The target is a DUF1579 domain-containing protein.

Target sequence: MLSYMPTITEDAIYNRFSSINFLVGSYNIEVFSYVHAKGWVKSGVGSSEFVMEDTFITEKVKLNKENCIVNLTNTIARDESNKAFRLLSLDIPMGSIDFYKGEVKNETLIFNNLESDTKIKNKYGEDVSFKLIYKTLSENKNELVVGYTKDNGKTWNPFVKNIYTRK

Starting minibinder sequence: MSVQEVMDRLADRSGNITEDDIKALESLPNAERLNTKDPNVLVFKVKDGDEDYYIIIVFGKDGPYVSIYLDDEIFLIRRIFRGLLR

This is the structural model for those sequences.
């Protein structure tokens, strides 16, 4: 009787993104900004498309916020060595790039850039990091919540929320 | 009306801001309207105690929308914010 060694390439390819394939699709976006002590306030609209490419999920985002067109590209890859996800964020008009490390917990995809070399500083010189939380709200709706930290992840402040509705 | 009461009012009415809402904001003694490049964008700097707030109101097809930032938060998006001002 031959003992099987499973081929990692076949199973890895088919299941590589199964936990996050809920993201794939075309969306209208409602943008909310967090107002301290008041909560989420609608502050813009936009659209995006998540596309599964062979080894990546790519999102192209266009937002109209503060009368400014924001174009973002996010690329999500599987880091098979660490069983984790990586996100590359590119803000095309600003020319900025940052790297996020993430994982799926309880059907929620969570990224942060706490380990990034390219942290921004606030006006007091404190390093600021971000957390991105993607989850399904319903069959046709997903949510992204963005928080920031000024204390290396000890506390998180809400900042922006996107509600994605499938087209 | 206090600064906080005006900001609560604006936050509650985002998407449905009226002239009366703008007048309430303009009537605050601690509010300064900043010059903007686009007449459809209003920007106010508002002081309340030791805290500065920035209030951005955008009139457009899907608006008017309100964003309210703490001074430290506006700094995180300073390139976008500076692009609004004349």
């Amino acid at each position: 009787m031959l003992s099987y060694m499973p081929t990692i390439t076949e199973d890895a390819i088919y299941n590589r993104f199964s936990s996050i394939n809920f993201l794939v699709g075309s969306y209208n976006i409602e943008v909310f900004s967090y107002v301290h002590a008041k909560g989420w306030v609608k502050s813009g609209v936009g659209s995006s498309e998540f596309v599964m490419e062979d080894t990546f999920i790519t999102e192209k985002v266009k937002l109209n916020k503060e009368n400014c067109i924001v174009n973002l590209t996010n690329t999500i890859a599987r880091d098979e060595s660490n069983k984790a996800f990586r996100l590359l964020s590119l803000d095309i008009p600003m020319g900025s790039i940052d790297f996020y490390k993430g994982e799926v917990k309880n059907e929620t995809l969570i990224f942060n850039n706490l380990e990034s070399d390219t942290k921004i500083k606030n006006k007091y010189g404190e390093d600021v990091s971000f957390k991105l939380i993607y989850k399904t709200l319903s069959e046709n709706k997903n949510e992204l919540v963005v928080g920031y930290t000024k204390d290396n992840g000890k506390t998180w402040n809400p900042f922006v929320k996107n509600i994605y509705t499938r087209k | 009306m206090s600064v906080q009461e005006v900001m609560d009012r604006l936050a509650d009415r985002s998407g449905n801001i009226t002239e009366d809402d703008i007048k309430a904001l303009e009537s605050l003694p601690n509010a300064e309207r900043l010059n903007t490049k686009d007449p459809n964008v209003l920007v106010f700097k508002v002081k309340d105690g030791d805290e500065d707030y920035y209030i951005i109101i955008v009139f457009g097809k899907d608006g008017p929308y309100v964003s309210i930032y703490l001074d430290d938060e506006i700094f995180l998006i300073r390139r976008i914010f500076r692009g609004l001002l004349r």

All structures and binding effects described here are model predictions, and experiments might show something different.

The first mutant changes I to E at position 74, in the binder's third helix, and is expected to enhance affinity. Neither side chain touches the target consistently, so no direct contact explains the gain. The pose shifts, however: binder F75 gains packing against target I120 and V128, binder A11 reaches target V41, and some contacts with target E66 and N67 disappear. This mutant becomes the parent sequence.

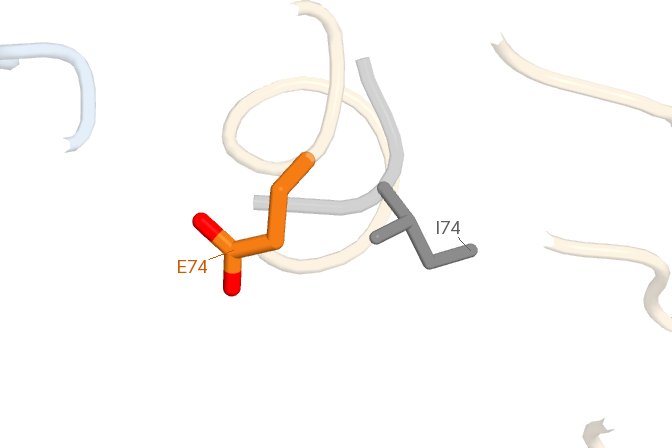
I to E at position 74, with the old side chain gray and the new one orange; target residues, blue in other close-ups, are too distant to appear. In every panel, a dashed line is a polar contact in that particular model; the text goes by what most predictions agree on, which may be fewer bonds.

Changing D to F at position 38, F to W at position 75 and R to K at position 78 is predicted to be very harmful. In the third helix, W75 keeps the packing on target I120, N122, V128 and Y148 and adds F130, but K78 loses arginine's hydrogen bond to the target K121 backbone. Loop position 38 only grazes target N67 either way. The lost bond or the bulkier ring may be responsible, and the parent sequence is retained.

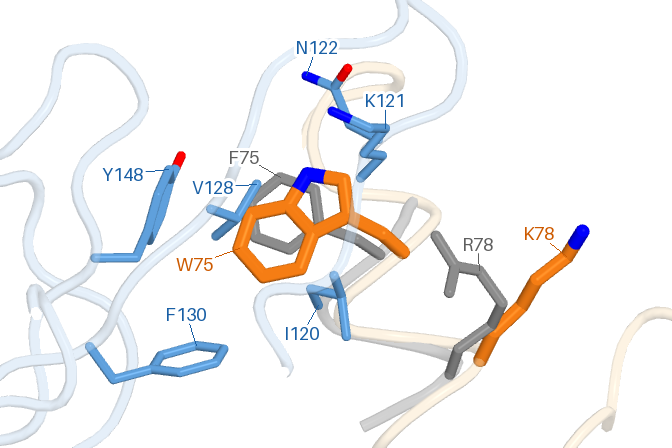
F to W at position 75 and R to K at position 78, with target I120, K121, N122, V128, F130 and Y148.

A mutant with N to P at position 40 and R to K at position 79 ranks about level with the parent sequence. The loop proline sits more closely against target N67, while the lysine keeps arginine's contact with target F130 and adds F159. The extra packing brings no clear benefit, and neither substitution is kept.

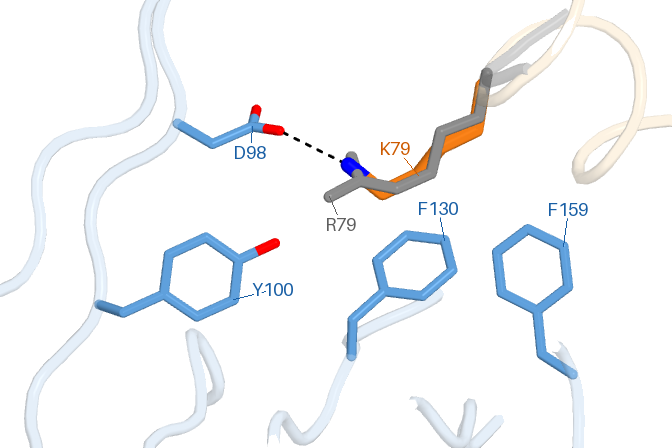
R to K at position 79, with target D98, Y100, F130 and F159.

Substituting F to M at position 75, L to G at position 76 and R to H at position 86 is expected to reduce affinity sharply. The mutant cannot be placed reliably on the target and is dropped. In the parent sequence, F75 and L76 together cover a largely hydrophobic target patch including I120, V128, F130, Y148 and F159, whereas R86 has no stable contact. Glycine probably removes part of this packing and may also destabilize the helix.

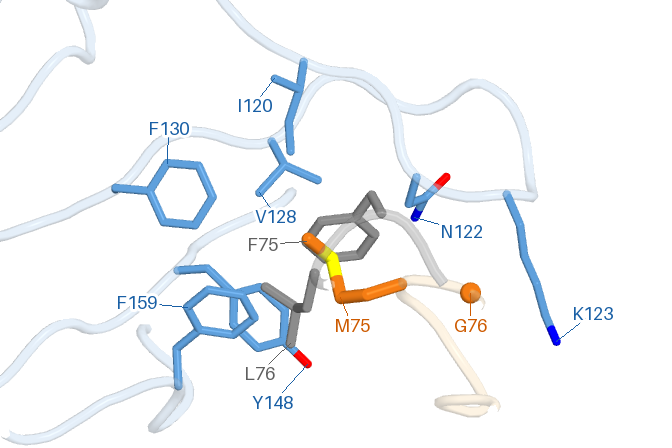
F to M at position 75 and L to G at position 76, with target I120, V128, F130, Y148 and F159.

The combination of D to T at position 12, Y to R at position 69 and R to M at position 79 ranks far lower. It yields no dependable binding mode and is discarded. In the parent sequence, first-helix D12 forms a salt bridge with target K38, fourth-strand Y69 rests on target F159, and R79 lies against target F130. Every substitution alters charge, and their effects cannot be separated.

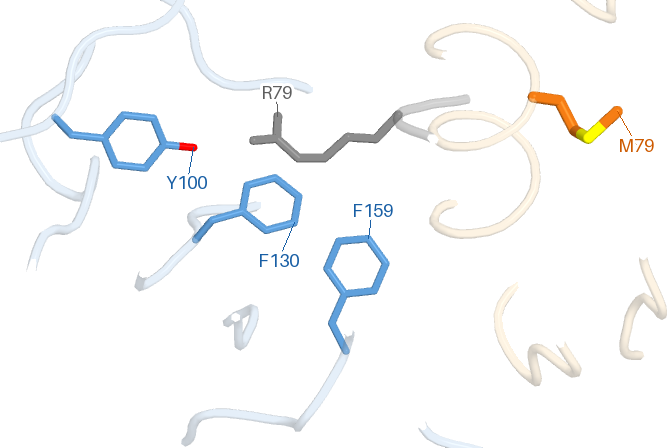
R to M at position 79, overlaid on the parent pose, with target Y100, F130 and F159.

Changing D to E at position 12, V to P at position 66 and F to G at position 75 is predicted to be strongly harmful. The pose becomes uncertain, and the parent sequence stays. Glutamate could in principle keep the salt bridge to target K38. Likelier causes are the loss of the binder's F75 ring and a proline in the fourth strand, where V66 only brushes the target but may support the binder's sheet.

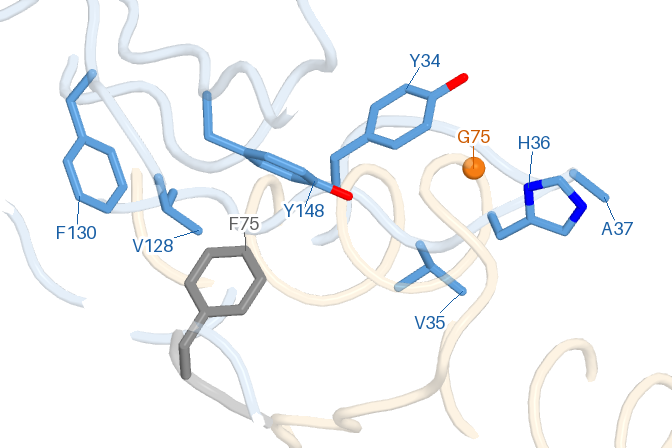
F to G at position 75, overlaid on the parent pose, with target V35, H36, V128, F130 and Y148.

A mutant carrying A to V at position 11 and G to N at position 83 ranks higher. V11 retains contact with target V41, while target K38 trades binder residues 11 and 12 for a hydrogen bond with Q4, packing with M7 and a salt bridge with D8. N83 makes only a glancing contact with target M94, although replacing glycine may steady the third helix. Either substitution could account for the gain, and both enter the parent sequence.

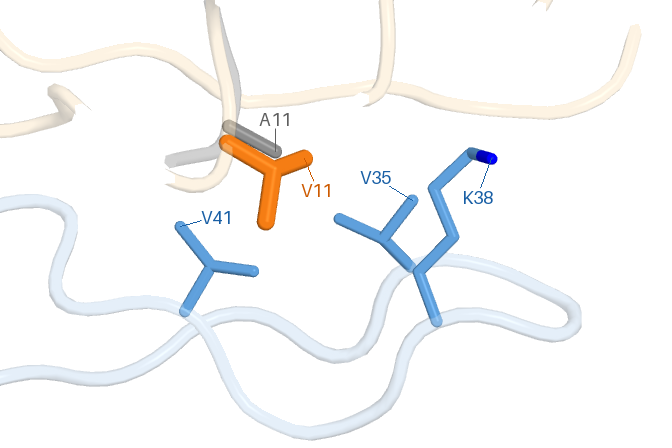
A to V at position 11, with target V35, K38 and V41.

Together, K to Y at position 61, E to D at position 73 and R to F at position 82 are expected to reduce affinity greatly. No reliable complex emerges, and none is kept. In the parent sequence, loop residue K61 skims target N64, E73 hydrogen-bonds to target Y148, and third-helix R82 pairs with target D91 while resting on M94. Phenylalanine cannot form that salt bridge, but the cause of the drop remains unresolved.

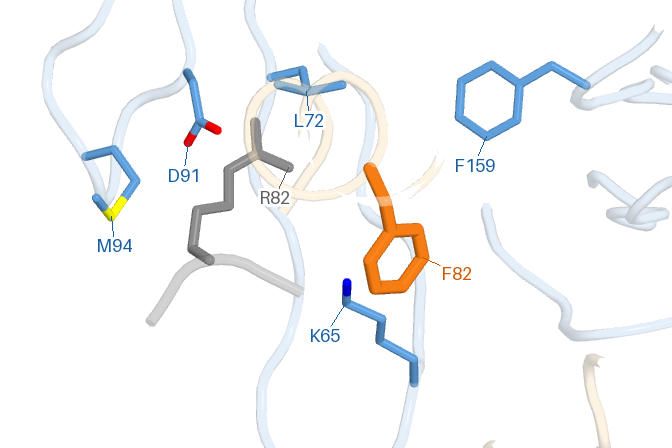
R to F at position 82, overlaid on the parent pose, with target K65, D91, M94 and F159.

The substitutions D to E at position 62, E to D at position 73 and R to K at position 79 are predicted to be harmless, though no improvement. Binder E62 packs against target V45, D73 keeps the hydrogen bond to target Y148 and adds a salt bridge to K150, and K79 preserves the salt bridge to target D98. Conserving each charge probably explains the tolerance. The parent sequence is unchanged.

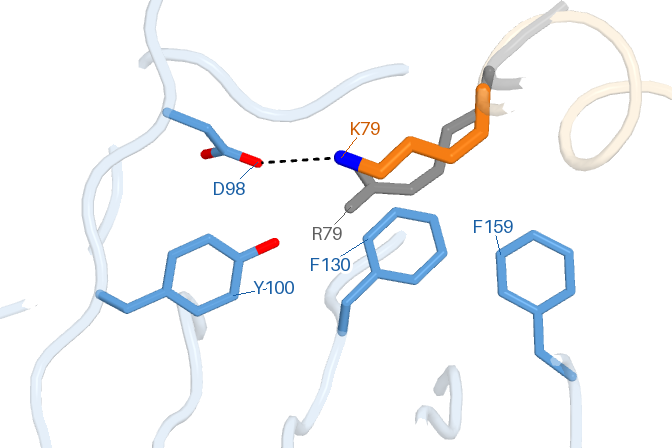
R to K at position 79, shown beside target D98, Y100, F130 and F159.

Changing V to I at position 58, F to K at position 59 and I to F at position 80 is predicted to be helpful. Third-strand residue 58 moves from target K65 to N64 and I69, while loop residue 59 stays marginal to the interface. F80 reaches target F130 as well as F159, plausibly because a ring suits this aromatic patch. Binder R79 leaves those two residues and gains a salt bridge to target D91. All three substitutions are carried forward, their separate contributions unknown.

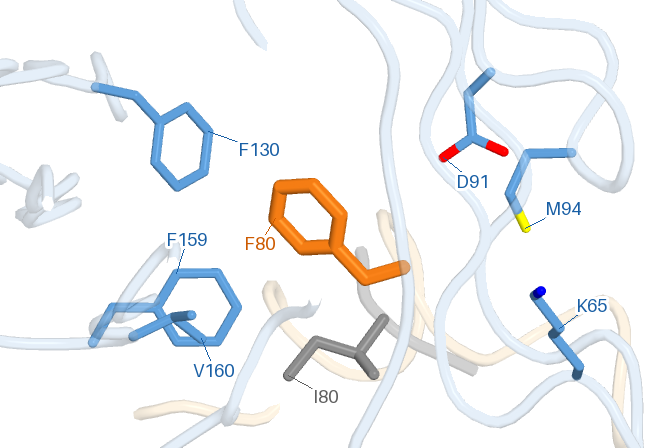
I to F at position 80, with target D91, M94, F130 and F159.

A mutant with three loop substitutions, D to E at position 38, D to E at position 62 and E to L at position 73, ranks lower. E38 loses the hydrogen bond to target N67, and L73 packs against target Y148 and F159 but cannot hydrogen-bond to the tyrosine. These losses appear to outweigh the new salt bridge and hydrogen bond from E62 to target K65. The mutant is set aside.

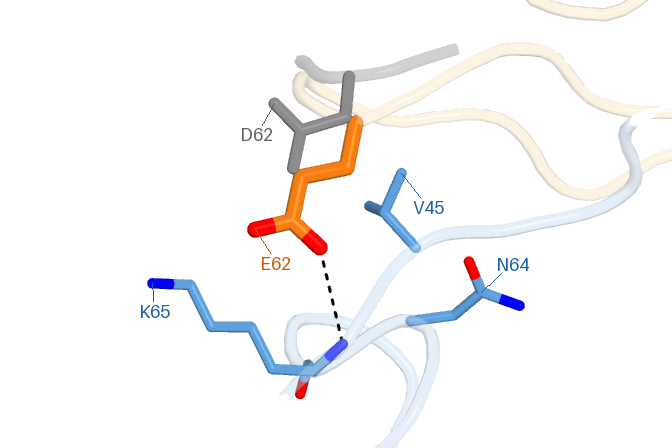
D to E at position 62, with target V45, N64 and K65.

The single substitution D to A at position 8 is expected to leave affinity about the same. Target K38 loses its salt bridge to this residue, along with its contacts to binder Q4 and M7. This first-helix network therefore seems to contribute little. The parent sequence keeps D8.

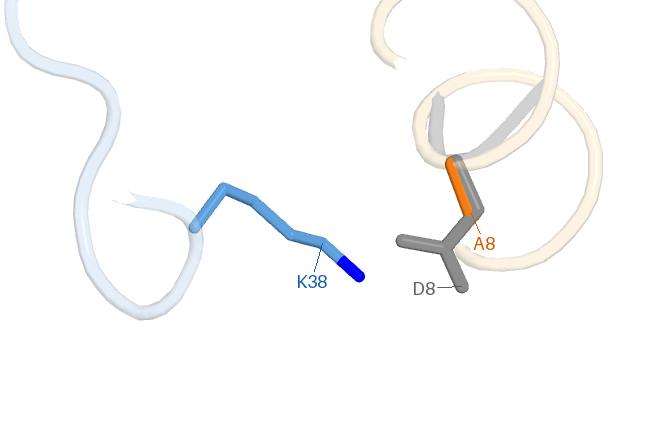
D to A at position 8, with target K38.

Changing F to L at position 75 and F to L at position 81 is predicted to be highly harmful. L75 retains contact with target N122 but loses I120, V128 and Y148, and residue 81 gives up a faint contact with target I69 and M94. Hydrogen bonds from binder R78 and R79 also disappear. Leucine at position 75 probably covers too little of the patch, although an effect from position 81 cannot be excluded. Both phenylalanines stay.

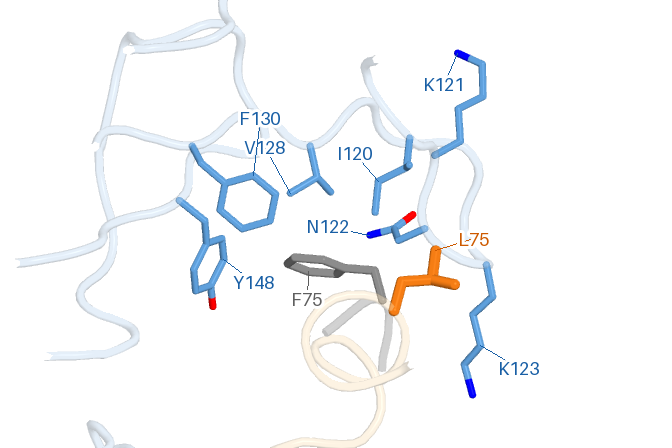
F to L at position 75, with target I120, N122, V128, F130 and Y148.

A mutant combining S to A at position 67 and D to M at position 71 ranks much lower. Its placement is uncertain, and it is not retained. In the parent sequence, fourth-strand S67 hydrogen-bonds to target S33 and loop residue D71 pairs with target K123. The nonpolar replacements can make neither interaction, suggesting that at least one matters.

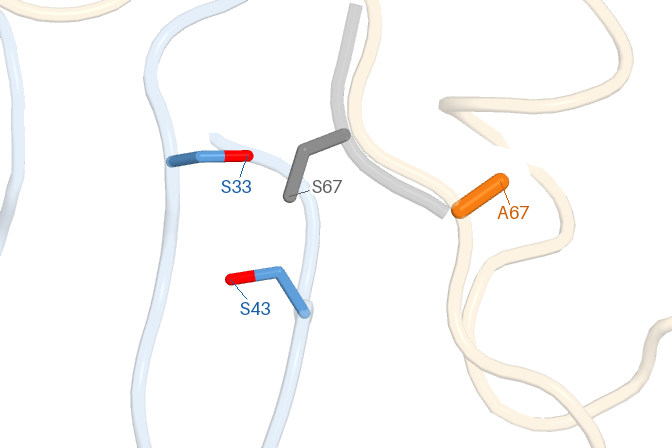
S to A at position 67, overlaid on the parent pose, with target S33 and S43.

Substituting D to E at position 8 and E to Y at position 73 is expected to reduce affinity substantially. E8 still pairs with target K38 and Y73 still hydrogen-bonds to target Y148, but binder R78 and R79 lose their hydrogen bonds to target K121 and S96. Since position 8 tolerates alanine, the bulky, uncharged tyrosine just before the third helix is the likelier cause. Neither substitution is adopted.

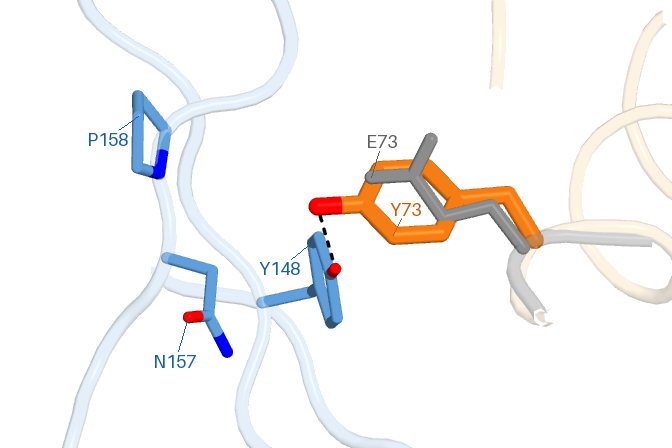
E to Y at position 73, with target Y148, N157 and P158.

Changing Y to F at position 65 and R to G at position 82 is predicted to be roughly neutral. Fourth-strand F65 lies on target K42, S43 and G44 just as tyrosine does, so the hydroxyl appears dispensable. G82 gives up most of arginine's contact with target M94 at little apparent cost. The parent sequence is retained.

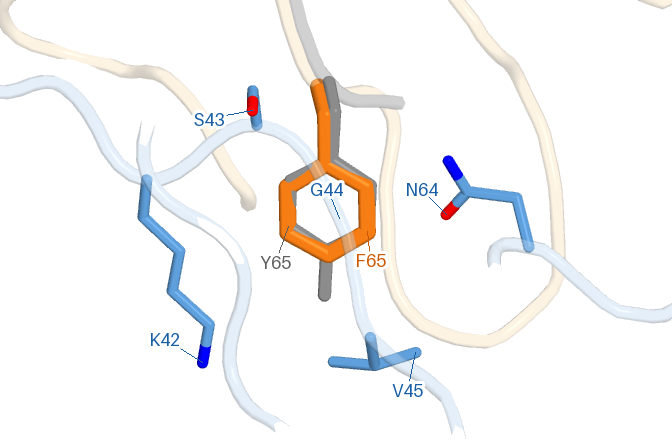
Y to F at position 65, with target K42, S43 and G44.

The best design overall carries I to E at position 74, A to V at position 11, G to N at position 83, V to I at position 58, F to K at position 59 and I to F at position 80. It ranks far higher than the starting design, and its interface is predicted with confidence.

Final sequence: MSVQEVMDRLVDRSGNITEDDIKALESLPNAERLNTKDPNVLVFKVKDGDEDYYIIIIKGKDGPYVSIYLDDEEFLIRRFFRNLLR

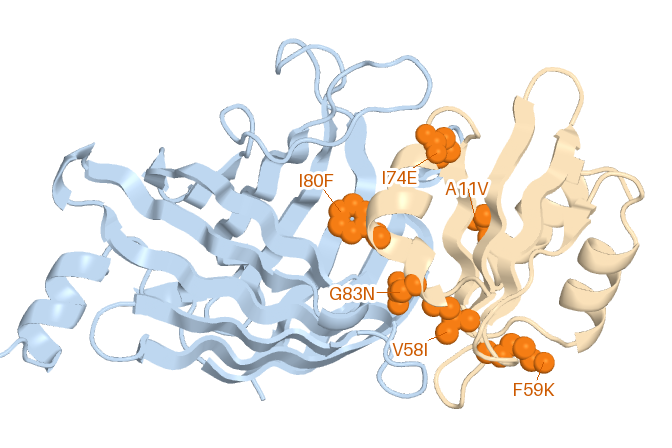
The final complex, with the target pale blue, the binder pale orange and side chains that differ from the start as orange spheres.

The predictions favor a binder whose third helix sets F75, L76 and F80 against the hydrophobic patch of target I120, V128, F130, Y148 and F159. Phenylalanine at position 75 is the most consistent preference: every mutant replacing it ranks far lower, although each also carries other substitutions.

Around this core, the favored binder residues are mostly polar: S67 for target S33, D71 and E74 for target K123, an acidic residue at position 73 for target Y148, R78 for the target K121 backbone, and a positive charge at position 79 near target D91 and D98. At the edges, binder V11, I58 and an aromatic ring at position 65 add packing, while the D8 and R82 side chains appear dispensable.

The predictions argue against glycine in the hydrophobic core, proline in the fourth strand, bulky uncharged residues at position 73, and removing the polar groups at positions 67 and 71 together.